# Mutating a minibinder against the growth inhibitor PemK

The target is the growth inhibitor PemK from Pseudonocardiales, or possibly one domain of it: MRRGELWRSPSSIRDRVVLLVTSQTLIDQGVTMLYAVEATADDPGPSLLTIPVLVAGQQHWLNIQRGLTRVYRGNLTESYGMAGPAVLEQLDALLRVALDL

The starting design is an 80-residue minibinder: SSSERIIRAFREAVEGVPGPRLKRMAREALEYLERLARGDARAFRELHQILLRAAIEAKNEAEARRKIQALIRLAQRVLQ

Predicted structure:
């Protein structure tokens, strides 16, 4: 389990995909609660606070305007692998915009 | 209109961007934003890509980073 990895995170509302943003140090320590950004299959429309990403070959969008979500480590059911360095670089830049860092 | 005021603020902020390469990217972003405001929806993809590239290029220079982040926030207000 790594920072930047895309995971299936089922919920009572919908089947979600999330990208883990919690630091690798905390992930390695086995923390139960992780921070993530949701990757949605629905086109969010024109927003600069989104990032296109492929999840198992299917078009999704990381939506930073919806904010961070918390997921339980034990609720993550399937890894889709790493999002790739370009997506992660874009995500880091947009998180700084959203958080005024 | 409020979009016109925001675009004017964006134009003024472009001139404060440090460095000739980042300033050229910011001026290109202004052109896409103006096209988008005139109803050319095709300009959205280019606006998004150029502002992301500028943010990444500016990440290690605090003044440049703040200037590009401000441009992104102004452009986002036009889209909303």

The site has two main parts: a target stretch from P46 to T50, mostly loop, and a target helix bearing E89, Q90, L94 and V97, followed by D100 and L101. The binder meets both with helices 3 and 4. All structures and binding outcomes here come from computation, with no experiments behind them.

Each variant mutates the best binder design so far and is compared with it. Mutations carry forward only where stated.

## I56A and R73W

What happens when I56 shrinks and R73 turns aromatic? The variant underperforms in silico. On helix 3, I56 rests against target E89 and Q90, whereas alanine only grazes target A93. On helix 4, tryptophan trades the salt bridge to target D100 for packing on target L49 and V97. Binder K59 also loses its salt bridge to target E89, so the new packing probably repays too little.

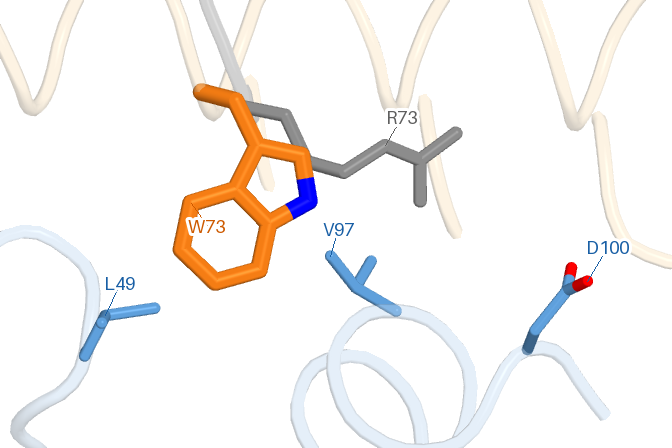
R73W is shown near target L49, V97 and D100, with the old side chain gray, the new one orange and target residues blue. These views use one predicted model apiece and draw its polar contacts as dashes; some don't hold up in repeat predictions, and the text doesn't count them.

## F44M and I72A

How do F44M in helix 3 and I72A in helix 4 fare? They come out far behind in the prediction. F44 originally covers target P46 and S47, while I72 lies against target L48 and V97. The variant cannot be placed reliably, but lost hydrophobic bulk is a plausible cause.

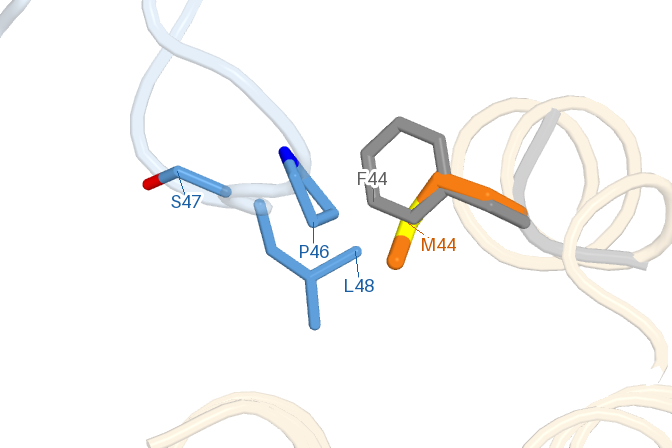
F44M is laid onto the earlier design's pose beside target P46, S47 and L48.

## A13L, F44L and A75G

What if position 44 takes leucine, alongside A13L and A75G? The result is a predicted gain, and all three mutations carry forward. L44 keeps target P46 but releases target S47, which binder L79 picks up. Position 13, in helix 1, has no lasting target contact, and position 75, in helix 4, skims target L48 either way. The loop may fit better, though no single mutation can be credited.

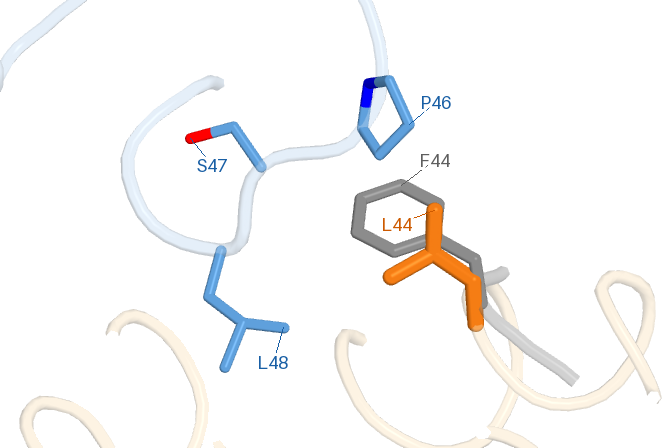
F44L appears with target P46, S47 and L48.

## L52S, R65Y and I72L

What follows from L52S in helix 3 with R65Y and I72L in helix 4? The predicted loss is large. Beforehand, L52 packs against target Q90 and L94, R65 hydrogen-bonds to the backbone of target L101, and I72 touches target V97. No dependable pose emerges afterward, perhaps because all three holds on this end of the site change together.

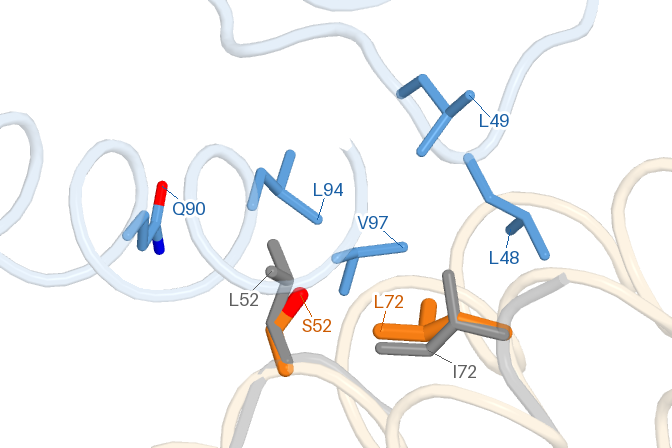
I72L and L52S are overlaid on the earlier pose near target L48, L49, Q90, L94 and V97.

## Q69N and Q76M

How does helix 4 respond when Q69 becomes asparagine and Q76 methionine? The pair is computed to be strongly unfavorable. Q76 hydrogen-bonds to target S47, Q65 and the L48 backbone; methionine lacks the amide and merely packs against target L48 and L49. The shorter N69 keeps target V97 but loses target R96. Binder H48 also loses its bond to the target L48 backbone, suggesting a disrupted polar network.

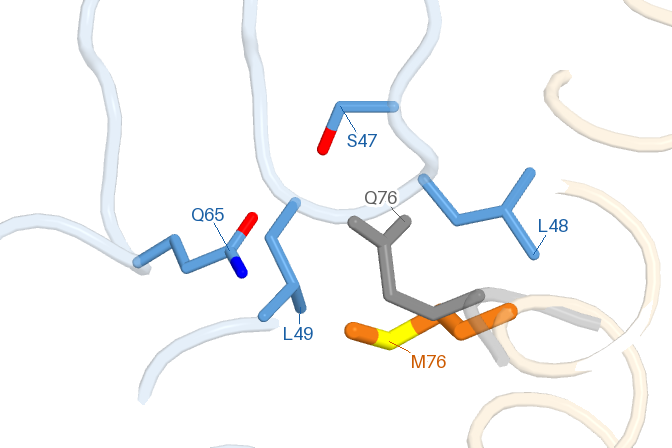
Q76M is drawn with target S47, L48, L49 and Q65.

## L52M and Q76S

What about a small polar residue, Q76S, paired with L52M? This variant underperforms by a wide margin in silico. M52 preserves the packing on target Q90 and L94, but S76 hardly reaches target L48 and L49. Serine appears too short to reproduce glutamine's hydrogen bonds, and binder H48 again loses its bond to target L48.

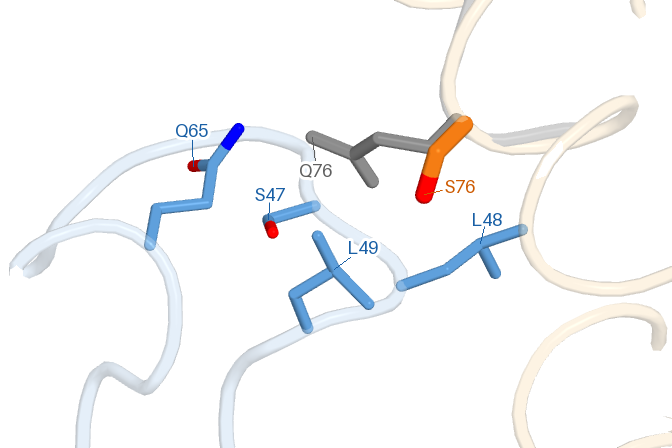
Q76S sits beside target S47, L48, L49 and Q65.

## E61Q and A62P

What do E61Q in a loop and A62P at the start of helix 4 do? They come out ahead in the prediction, and both are kept. Neither position holds a target contact before or after, so contacts do not explain the result. Proline often suits a helix's first turn and might steady the binder.

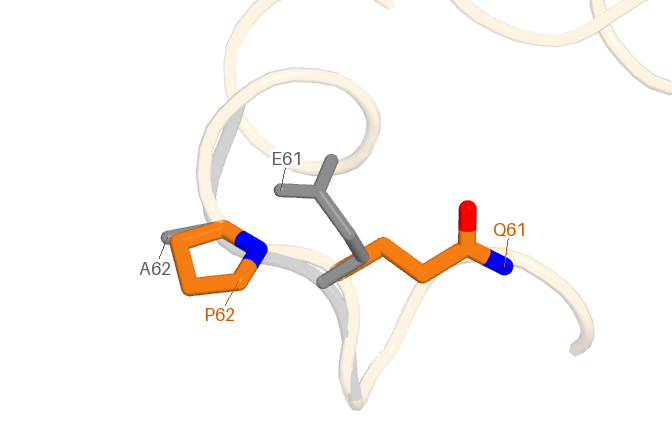
E61Q and A62P are shown with no target residue close enough to draw.

## L44N and Q76T

How does the design take L44N with Q76T? It suffers a large predicted loss and has no trustworthy pose. L44 previously meets target P46, and Q76 bonds to target S47, Q65 and the L48 backbone. Asparagine is probably a poor partner for the proline ring, while threonine may lack the reach.

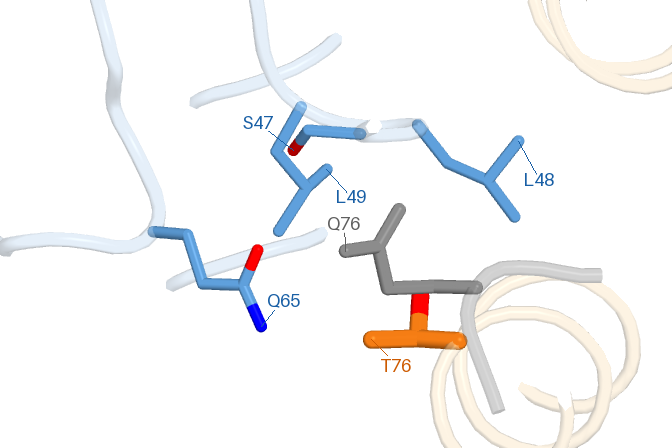
Q76T is shown among target S47, L48, L49 and Q65.

## I56V and R65M

What comes of trimming I56 to valine and replacing R65 with methionine? The prediction puts this variant far behind. V56 still meets target E89 and Q90, but M65 exchanges the backbone bond to target L101 for packing on target A93. Binder H48 loses its bond to target L48, while binder K59 gains a salt bridge to target E89. The missing backbone bonds may outweigh these additions.

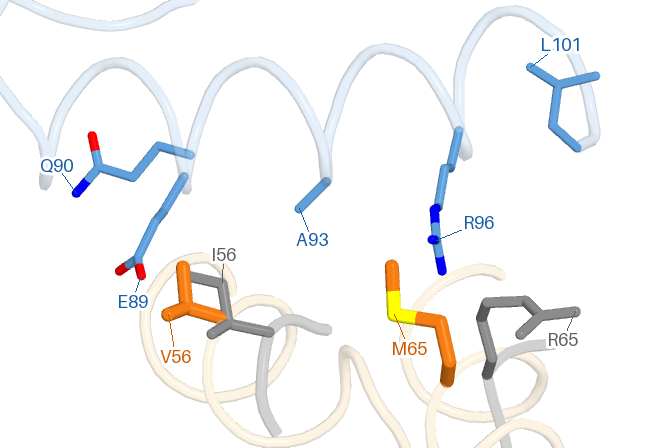
I56V and R65M appear with target E89, Q90, A93, R96 and L101.

## L51M and L52S

What happens when neighboring helix 3 leucines undergo L51M and L52S? The combination is computed to be very unfavorable. Position 51 gives up its faint contact with target L48. S52 gains a hydrogen bond to target Q90 but leaves target L94, probably a poor trade for hydrophobic cover. The bond between binder H48 and target L48 disappears too.

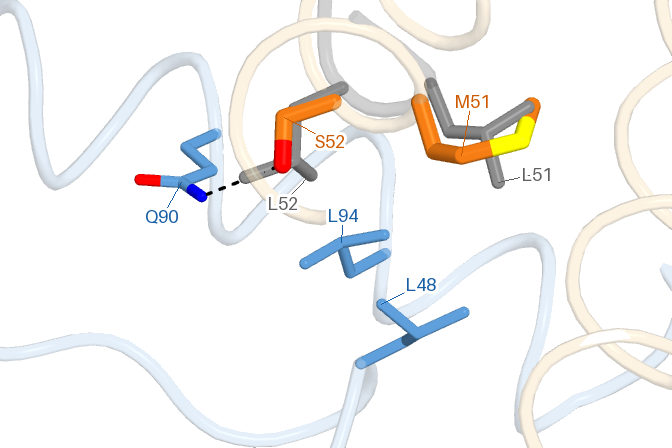
L52S and L51M are drawn near target L48, Q90 and L94.

## L44V and L79M

How do the hydrophobic swaps L44V and L79M compare? They underperform heavily in silico. V44 still touches target P46, and M79, near the end of helix 4, retains target P46, S47 and L48. Elsewhere, binder R65 loses its bond to target L101, while binder K59 and I72 gain contacts. These shifts do not readily explain so large a drop.

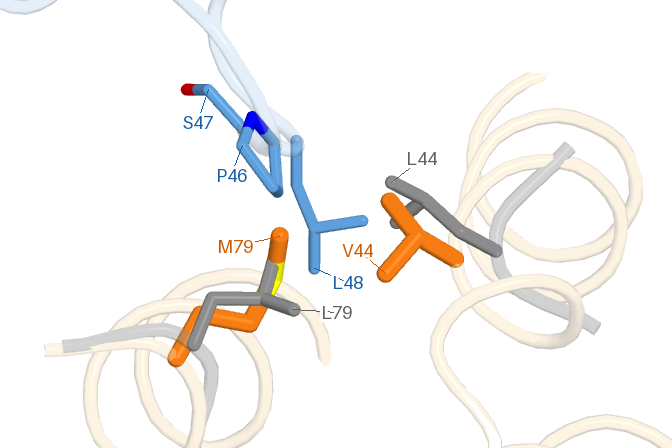
L79M and L44V are shown beside target P46, S47 and L48.

## L51N and A55S

What is the effect of making helix 3 more polar through L51N and A55S? A large predicted loss results, without a reliable pose. L51 only brushes target L48, as A55 does target A93, so direct contacts explain little. Polar side chains here may disturb the binder's own packing or be costly to bury.

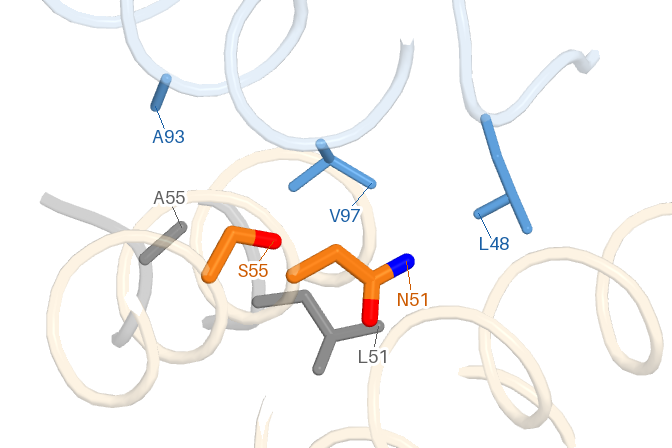
A55S and L51N appear near target L48, A93 and V97.

## L52K and Q76R

What if L52K and Q76R add positive charge? The variant falls far behind in the prediction, and its placement is uncertain. Lysine would bring a charge where L52 covers target L94. Arginine may be too long for the spot where Q76 bonds to the target loop.

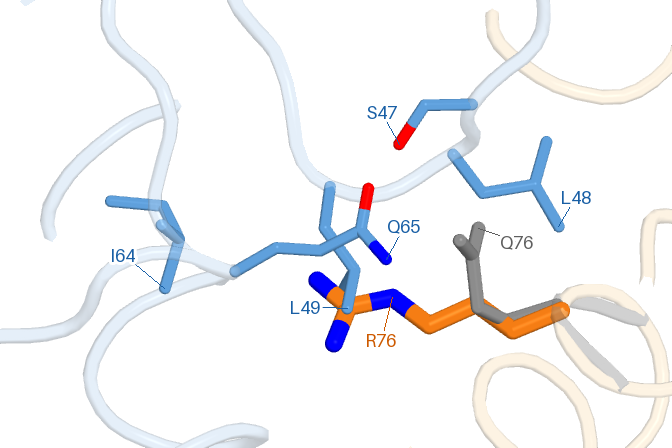
Q76R is laid onto the earlier pose with target S47, L48, L49, I64 and Q65.

## R53Q and R65K

How does replacing two arginines, through R53Q and R65K, turn out? The variant outperforms the best design so far in silico, and both mutations carry forward. K65 keeps the backbone bond to target L101 and adds packing against that residue. Binder K59 takes over from binder Q69 in touching target R96. Position 53, in helix 3, has no persistent target contact, making lysine the more visible explanation, although its effect is not isolated.

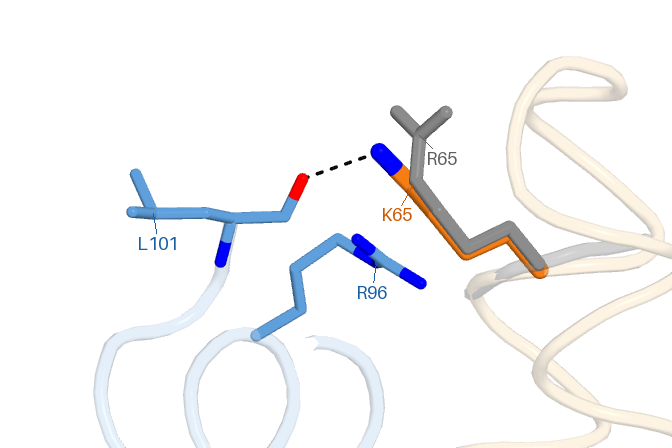
R65K is drawn with target R96 and L101.

## L22F and Q69E

What do L22F in helix 2 and Q69E in helix 4 bring? Together they are computed to be unfavorable. Neither residue at position 22 steadily engages the target. E69 still packs against target V97 but places a negative charge near target D100, so repulsion is a likely contributor. Binder K65 and R73 also lose their packing on target L101 and V97, respectively.

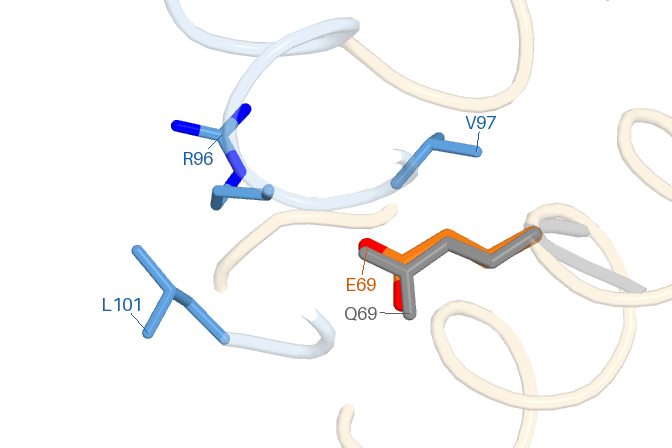
Q69E sits near target R96, V97 and L101.

## L44M, K59I and Q76M

How do three nonpolar replacements, L44M, K59I and Q76M, perform? They come out far behind in the prediction, with no settled pose. Beforehand, L44 touches target P46, K59 touches target R96, and Q76 bonds to the target L48 backbone. Methionine cannot replace that amide, though the other mutations may contribute.

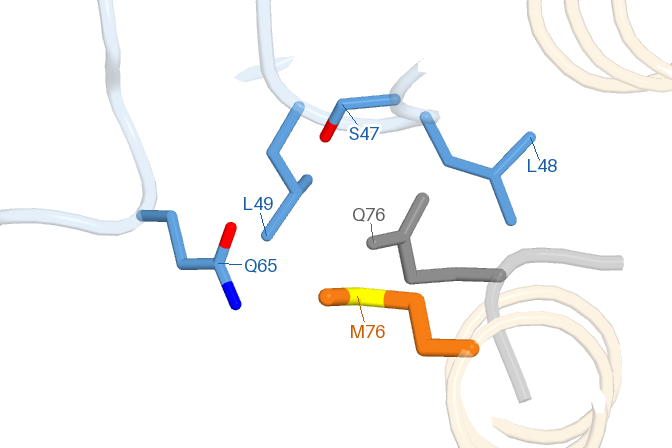
Q76M appears beside target S47, L48, L49 and Q65.

## L44K and L79I

What happens with L44K and L79I, both facing the target loop? The predicted loss is large, and the variant's position is unclear. Between them, the original leucines cover target P46, S47 and L48. Lysine's charge and isoleucine's branching near the backbone may each suit that surface less well.

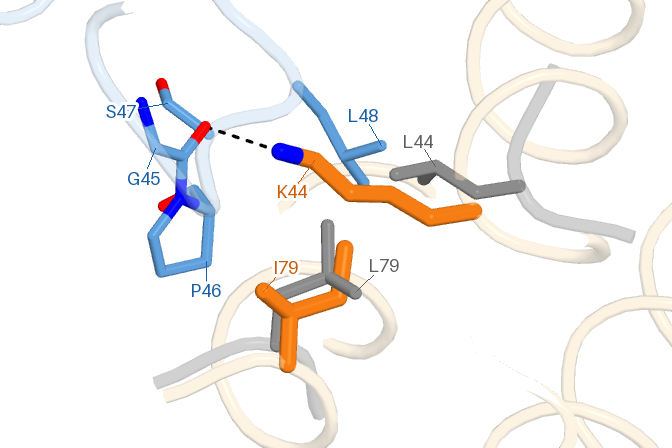
L79I and L44K are overlaid on the earlier pose near target G45, P46, S47 and L48.

## The resulting design

The best design overall carries A13L, F44L, R53Q, E61Q, A62P, R65K and A75G. It far outperforms the start in silico, and its interface is predicted with confidence.

Its sequence is: SSSERIIRAFRELVEGVPGPRLKRMAREALEYLERLARGDARALRELHQILLQAAIEAKNQPEAKRKIQALIRLGQRVLQ

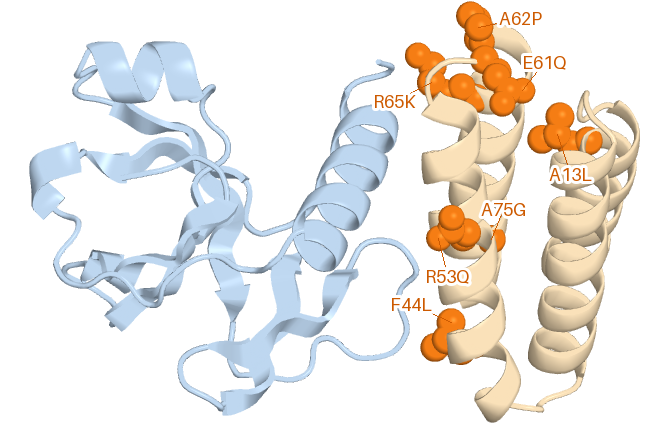
The whole final complex shows the target in pale blue and the binder in pale orange, with side chains that differ from the start as orange spheres.

## What PemK wants from a binder

Because mutations always come in groups here, preferences at single positions are inferences. At the target loop, the predictions favor backbone hydrogen bonds surrounded by hydrophobic packing. Binder H48 bonds to target L48 and T50, binder Q76 bonds to target L48, and binder leucines 44, 47 and 79 cover target P46 to L48.

Along the target helix, they favor sizable aliphatic side chains: binder L52 on target Q90 and L94, binder I56 on target E89 and Q90, and binder I72 on target V97. At the target's tail, they favor long, positive side chains, with binder K65 reaching target L101 and binder R73 pairing with target D100.

The predictions argue against replacing binder Q76, putting polar residues at binder positions 44, 51 or 52, or adding negative charge at binder position 69. Even conservative hydrophobic swaps beside the target loop can accompany a large predicted loss.